Substitutions in a nanobody designed against mouse ciliogenesis and planar polarity effector 2

The target is ciliogenesis and planar polarity effector 2 from Mus musculus.

Target sequence: MARPPMHGSVIVPDWHETVEGKEYLACILRKNRRREFGLLERPVLPPSVVIDTASYKIFVSGKSGVGKTALVAKLAGLEVPIVHHETTGIQTTVVFWPAKLKASDCVVMFRFEFWDCGESALKKFDHMLPACKENADAFLFLFSFTDRASFEDLPGQLTRVAGEAPGLVKIVIGSKFDQYMHTDVPARDLTAFRQAWELPLFRVKSVPGRRLADGRTLDGRAGLADTAHVLNGLAEQLWHQDQVAAGLLPSSPESAPG

Starting nanobody, numbered sequentially along the chain: QVQLVESGGGLVQAGGSLTLSCVASGRISSIKTMGWFRQAPGKEREFVAAIGLNFQRTNYADSVKGRFTISRDDAKNTVYLQMNSLKPEETAVYYCAASKYNVLTLTLKPVDYWGQGTQVTVSS

Here is the predicted structure of the unmutated complex.
């Protein structure tokens, strides 16, 4: 059984909070008065910066209502909609995230292409699920802390992908963590799940940012604080898998030496 | 399914130059790295050069640095290997290789697709 890599094994931990990382993010997060895209969908870098881009396709899995679309919007730096609508087809969202490689001292722009297939589209078009999954580098398995059935569905989803792609990165995300006081998924169940599956698990809040007196929401840095660990986790897991595939790292660190 | 087709091999005198081409076809959207290996008679296949299709970086075996240049034409789905100042010991079958992973250090392990090979012969 392969274990996920430790935090900071190939990506400098919390580089985004360093002086250098903050400078890169300030360029990306520079306010554009016309918001056609989320803050992380179209990074703006200084003209003198040349940065390599590592692209990955990520399939977002989870039951309707667990917050797939809200998660992707939040990762992109978009305002999370107050009224949620079911995704009616295949929606793709590109999110850019800079991270620093531990071994090579290089800053890499991670380009995450999230694929979100609506449940109704999957029911109407049998061929859409294979297209959404084709050549995916990672699957995100979402459950909601307020929906026990979504958590209980995870083993079935994970079993269905077992053995299909040996290099596939799998990450579990618990949504609506802001409502954890009312959770249907207590800590004991999470501990048992983590012991049984040994997959990376992240928790995310699904609420909009702080409301202003006029009813508008304030996202941006508050949203980034909620999601940076997910983006760093994706970069860590995906880059590590690339190094394993290249023979530069062992596939099972605890079973080393090889 | 990805198919890789090499061309441009042949006979050249020592000190000469050749350009190899590799055209990729099929489900090429899955390919993140392409490169070249070579195999001389009686020897193991060895790495020559790689280029990241998602990276702007290249990597070369020490023995060819400064003499060989790998480049790409994304519109034609083609990767080129410009080989200059060729030496007789570089006589080999040259193979195009492709990987689904973002790696520039290609060993045999991450290579998912191989071409048929093209013969390069460098005469004394």
């Amino acid at each position: 059984m392969a274990r996920p890599p430790m935090h900071g094994s190939v990506i400098v931990p919390d580089w985004h909070e360093t002086v250098e990382g903050k400078e890169y993010l300030a360029c990306i997060l520079r306010k554009n008065r016309r918001r056609e895209f989320g803050l992380l969908e179209r990074p703006v870098l200084p003209p003198s910066v040349v940065i390599d881009t590592a692209s990955y396709k990520i399939f977002v899995s989870g039951k309707s209502g667990v917050g797939k679309t809200a998660l992707v919007a939040k990762l992109a730096g978009l305002e999370v909609p107050i009224v949620h609508h079911e995704t009616t087809g295949i929606q793709t969202t590109v999110v850019f995230w800079p991270a620093k490689l531990k071994a090579s001292d290089c800053v890499v722009m991670f380009r995450f292409e999230f694929w979100d297939c609506g449940e109704s589209a999957l029911k109407k078009f049998d061929h859409m699920l294979p297209a959404c999954k084709e050549n995916a580098d990672a699957f995100l398995f979402l459950f909601s802390f307020t929906d026990r059935a979504s958590f209980e569905d995870l083993p079935g989803q994970l079993t269905r992908v077992a053995g299909e792609a040996p290099g596939l990165v799998k990450i579990v995300i618990g949504s609506k963590f802001d409502q954890y006081m009312h959770t249907d998924v207590p800590a004991r169940d999470l501990t048992a799940f983590r012991q049984a599956w040994e997959l990376p698990l992240f928790r995310v809040k699904s609420v909009p940012g702080r409301r202003l007196a006029d009813g508008r929401t304030l996202d941006g840095r508050a949203g980034l604080a909620d999601t940076a660990h997910v983006l760093n986790g994706l970069a860590e897991q995906l880059w590590h898998q690339d190094q394993v595939a290249a023979g530069l790292l062992p596939s099972s660190p605890e079973s080393a030496p090889g | 399914q990805v198919q890789l087709v090499e061309s441009g091999g042949g006979l050249v005198q020592a000190g000469g130059s050749l350009t190899l081409s590799c055209v990729a076809s099929g489900r090429i959207s899955s390919i993140k790295t392409m490169g070249w290996f070579r195999q001389a008679p009686g020897k193991e296949r060895e790495f020559v050069a790689a280029i990241g299709l998602n990276f702007q970086r290249t990597n070369y075996a020490d023995s060819v640095k400064g003499r060989f240049t790998i480049s790409r034409d994304d519109a034609k789905n083609t990767v080129y290997l410009q080989m200059n100042s060729l030496k007789p010991e570089e006589t080999a079958v040259y193979y195009c290789a492709a990987s689904k992973y973002n790696v520039l250090t290609l060993t045999l392990k991450p290579v998912d697709y191989w071409g048929q090979g093209t013969q390069v012969t460098v005469s004394s």

Every structure and binding outcome described here is a computational prediction, not a measurement.

1. R27P+K32V changes two CDR1 residues of the starting design, the first incumbent. Arg27 forms a salt bridge with target Glu134, while Lys32 forms one with target Asp137 and hydrogen-bonds to the backbone of target Ser55. The candidate is predicted to bind far more weakly. It cannot be placed reliably on the target; losing both charge pairs is a plausible cause, although proline could also distort the loop.

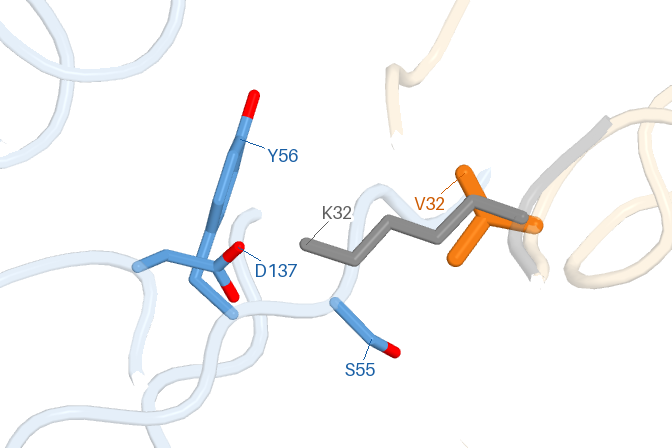
K32V superimposed on the incumbent's pose, with the old side chain in gray, the new one in orange, and target Ser55, Tyr56 and Asp137 in blue. The close-ups each come from a single predicted structure, whose polar contacts are dashed; the text follows the consensus of the predictions, so the two can differ.

2. S30T+T107V alters Ser30 in CDR1, which rests against target Asn135, and Thr107 in CDR3, which hydrogen-bonds to the backbone of target Ala246. The pair is computed to be unfavorable. No dependable binding geometry emerges. Valine lacks the hydroxyl needed for that hydrogen bond, but the added methyl at position 30 may also matter.

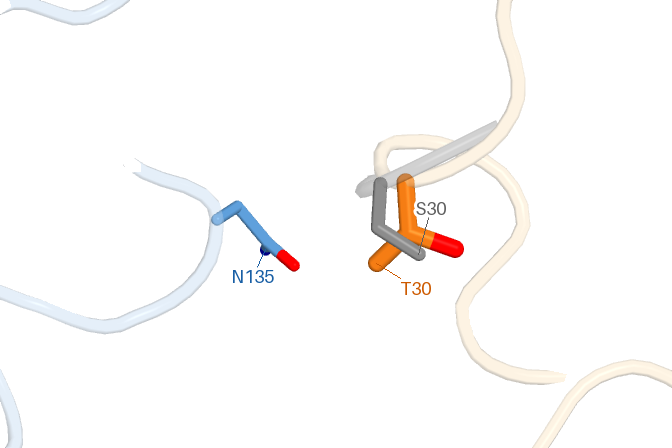
S30T beside target Asn135.

3. Y101R replaces a CDR3 tyrosine that lies against target Ala245. The substitution is predicted to boost binding greatly, and this candidate becomes the incumbent. Arg101 retains the contact and adds packing and a salt bridge with Asp242 on the same target helix. Nearby, binder Lys100 gains a hydrogen bond to target Asn135, and binder Asn102 meets target Tyr56. Arginine probably suits the site because its long stem packs while its charged tip pairs with the carboxylate.

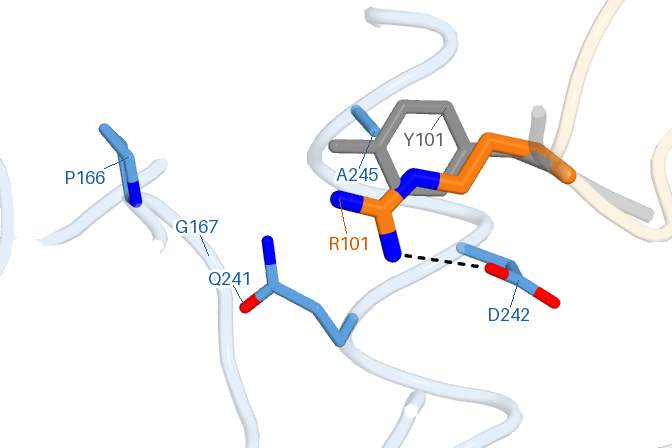
Y101R with target Pro166, Gly167, Gln241, Asp242 and Ala245.

4. F55L changes a CDR2 phenylalanine that contacts target Arg42 and Thr53 in the incumbent. It is predicted to diminish binding. Leu55 sits against target Asp52 and Thr53, and its smaller, branched side chain may cover this surface less well than a flat ring.

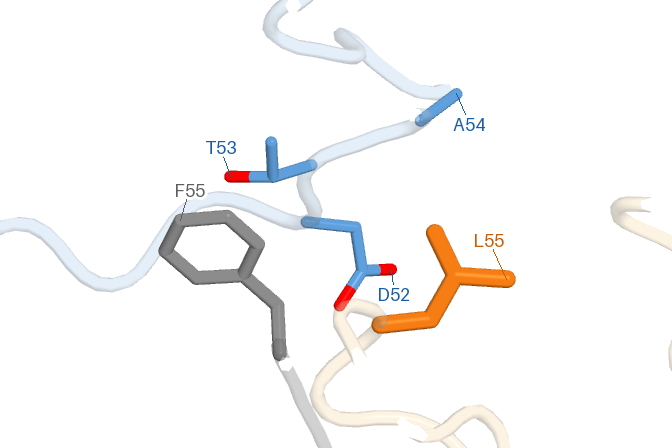
F55L near target Asp52, Thr53 and Ala54, with the incumbent superimposed on the candidate's pose.

5. R101E reverses the charge of the CDR3 arginine that pairs with target Asp242 and touches Ala245. The change is computed to be strongly unfavorable. The resulting complex is too uncertain to assign contacts, but glutamate would be expected to turn attraction to target Asp242 into repulsion.

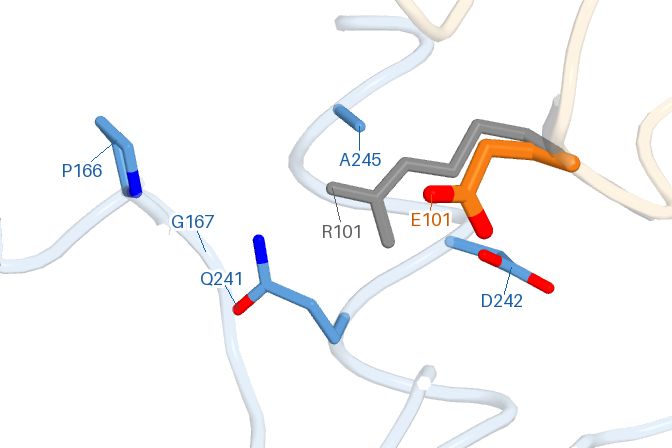
R101E overlaid on the incumbent's pose, near target Gln241, Asp242 and Ala245.

6. F55N puts a small amide in place of the CDR2 ring that meets target Arg42 and Thr53. This candidate is predicted to bind much more weakly. Asn55 touches target Asp52 and hydrogen-bonds to the backbone of Thr53, which apparently does not compensate for the lost nonpolar surface.

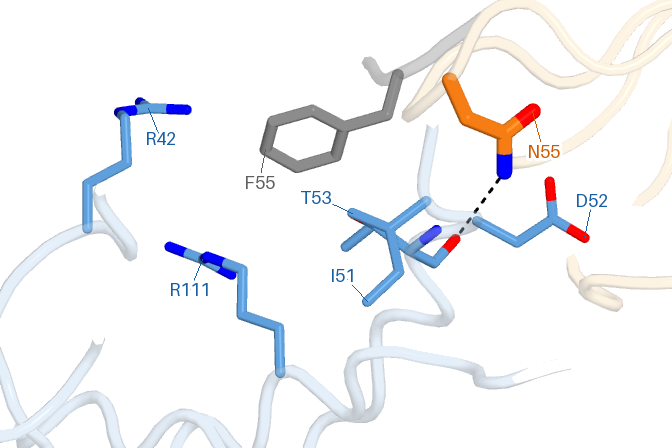
F55N with target Arg42, Ile51, Asp52, Thr53 and Arg111.

7. F55Y+R101K makes conservative changes at Phe55, which contacts target Arg42 and Thr53, and Arg101, which engages target Asp242 and Ala245. Together they are predicted to be highly deleterious. Tyr55 lies against target Asp52, Thr53 and Trp239, while Lys101 keeps only the Ala245 contact. The missing salt bridge suggests that positive charge alone is insufficient, though the tyrosine hydroxyl may carry its own cost.

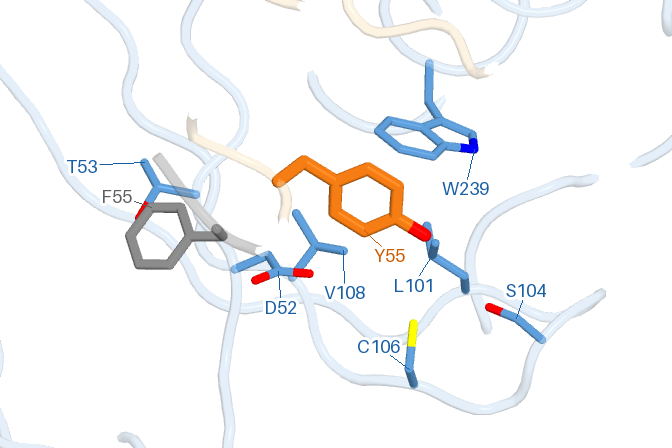
F55Y near target Asp52, Thr53 and Trp239, with the incumbent overlaid on the candidate's pose.

8. R57L+T107I makes two polar positions hydrophobic. Arg57 in CDR2 packs and forms a salt bridge with target Asp52, and Thr107 bonds to the backbone of target Ala246. The combination is predicted to diminish binding sharply. No trustworthy arrangement of the complex is obtained. Neither new side chain can make its predecessor's polar interaction, so either loss could be responsible.

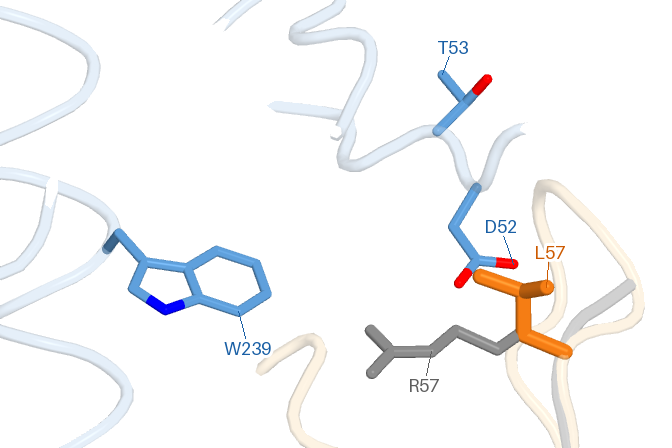
R57L placed on the incumbent's pose, with target Asp52, Thr53 and Trp239.

9. R57E+T107S changes the same partners of target Asp52 and Ala246, reversing the charge of one and keeping the hydroxyl of the other. The result is computed to be very unfavorable. The nanobody's placement is again uncertain. Repulsion between binder Glu57 and target Asp52 is a reasonable explanation, but the serine's effect is not isolated.

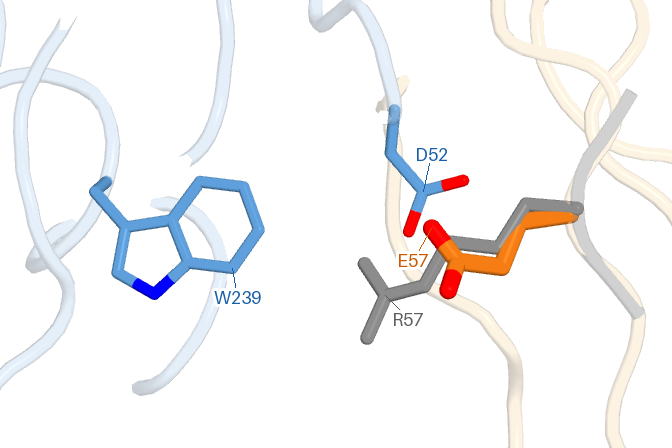
R57E superimposed on the incumbent's pose, with target Asp52 and Trp239.

10. P110A replaces a CDR3 proline that rests on target Ala246. The substitution is predicted to be beneficial and joins Y101R in the incumbent. Ala110 preserves that contact; binder Thr107 now reaches target Leu248 and binder Lys109 meets target Ala246, while binder Val103 loses its contact with Ala246. Removing the proline ring may let CDR3 settle better around the end of the target helix.

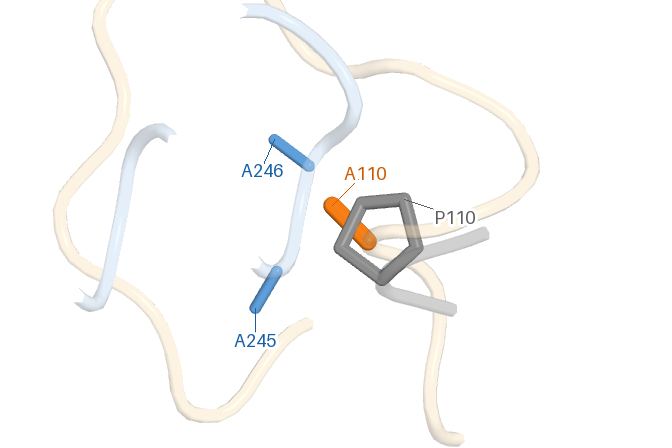
P110A beside target Ala245 and Ala246.

11. V103T exchanges a methyl for a hydroxyl on a CDR3 residue lying against target Asp242. The candidate is predicted to bind more weakly. Thr103 only grazes target Ala246 and Leu248. Poorer packing here seems to outweigh a new contact between binder Lys109 and target Ala245.

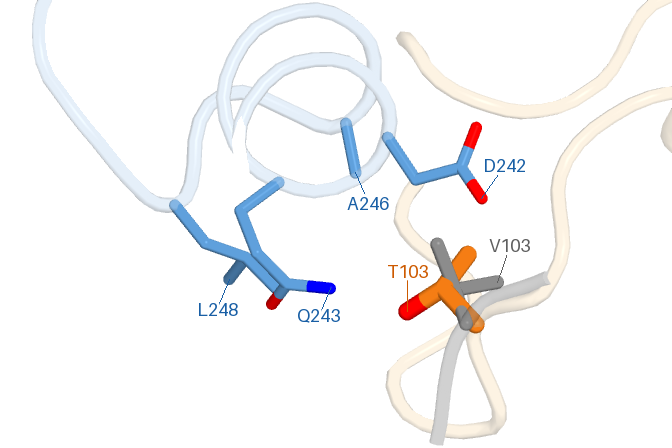
V103T with target Asp242, Gln243, Ala246 and Leu248.

12. T105N+T107I alters two CDR3 threonines. Thr105 just brushes target Leu248, whereas Thr107 packs against it and bonds to the backbone of target Ala246. This pair is predicted to be deleterious. Asn105 now contacts Leu248, and Ile107 touches Ala246 without the hydrogen bond. Binder Val103 replaces Lys109 against target Ala246, and binder Asn54 loses its packing with target Thr53. The missing hydrogen bond may contribute, but the two substitutions cannot be separated.

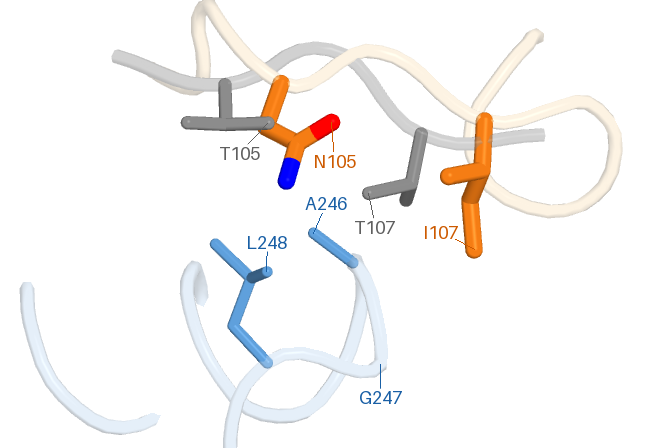
T105N+T107I with target Ala246, Gly247 and Leu248.

13. R101L+V103P replaces two CDR3 residues that contact target Asp242; Arg101 also supplies the salt bridge and touches target Ala245. The changes are computed to be unfavorable. Leu101 lies along target Asp242, Ala245 and Ala246, and Pro103 has no persistent target partner. Nonpolar packing probably cannot replace the charge pair, although proline may also disturb the loop.

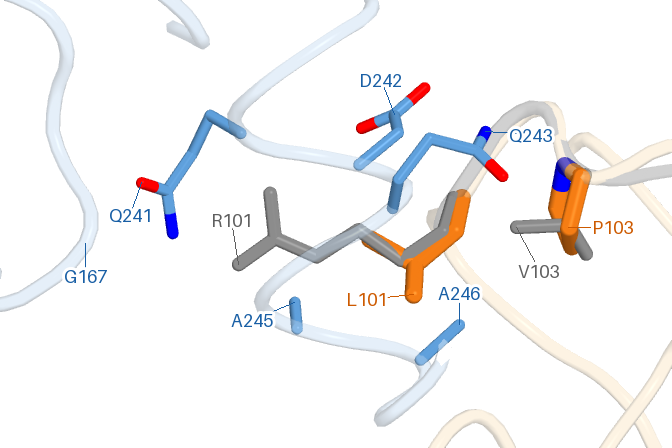
R101L+V103P near target Asp242, Gln243, Ala245 and Ala246.

14. V103T+L104F changes adjacent CDR3 residues: Val103 contacts target Asp242, and Leu104 contacts target Trp239. The candidate is predicted to bind more tightly and becomes the incumbent. Phe104 keeps the Trp239 contact and extends to target strand residues Leu101 and Cys106. Thr103 meets target Leu248, and the backbone of binder Asn102 gains a hydrogen bond to target Gln243. Because V103T alone is computed to be unfavorable in candidate 11, the gain most likely comes from the larger ring filling this hydrophobic patch.

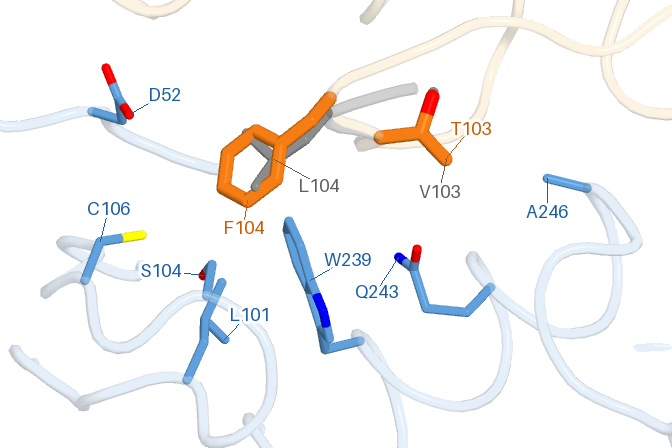
V103T+L104F near target Leu101, Cys106, Trp239 and Gln243.

The best design overall is candidate 14, which carries Y101R+V103T+L104F+P110A and is predicted to bind far more tightly than the starting nanobody.

Final sequence: QVQLVESGGGLVQAGGSLTLSCVASGRISSIKTMGWFRQAPGKEREFVAAIGLNFQRTNYADSVKGRFTISRDDAKNTVYLQMNSLKPEETAVYYCAASKRNTFTLTLKAVDYWGQGTQVTVSS

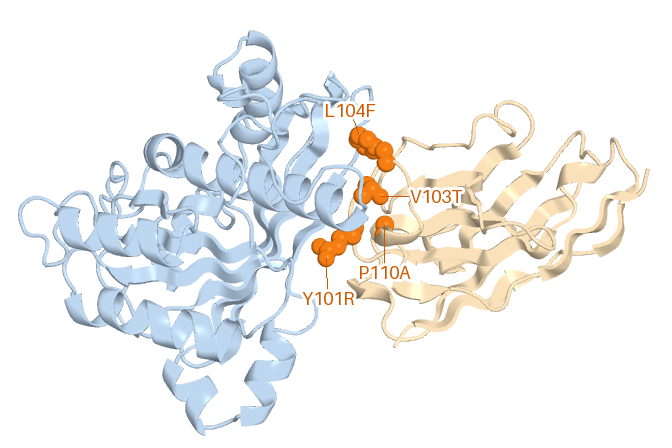
The whole final complex, with the target in pale blue, the nanobody in pale orange, and side chains that differ from the start as orange spheres.

The predictions favor a binder whose CDR3 covers the target from Trp239 to Leu248. In that loop they favor arginine at 101 to pair with target Asp242, phenylalanine at 104 for the patch around target Trp239, and alanine over proline at 110. Binder Asn102, never varied, hydrogen-bonds to both a target strand and the helix, while threonine at 103 shows no benefit of its own. In CDR2, phenylalanine at 55 is preferred to leucine or asparagine.

The predictions also support keeping binder Arg27, Lys32 and Arg57 opposite target Glu134, Asp137 and Asp52, respectively, and binder Thr107 against the backbone of target Ala246, although this evidence comes only from paired substitutions. They disfavor acidic side chains facing the target's carboxylates and hydrophobic replacements that give up these salt bridges or the threonine's hydrogen bond.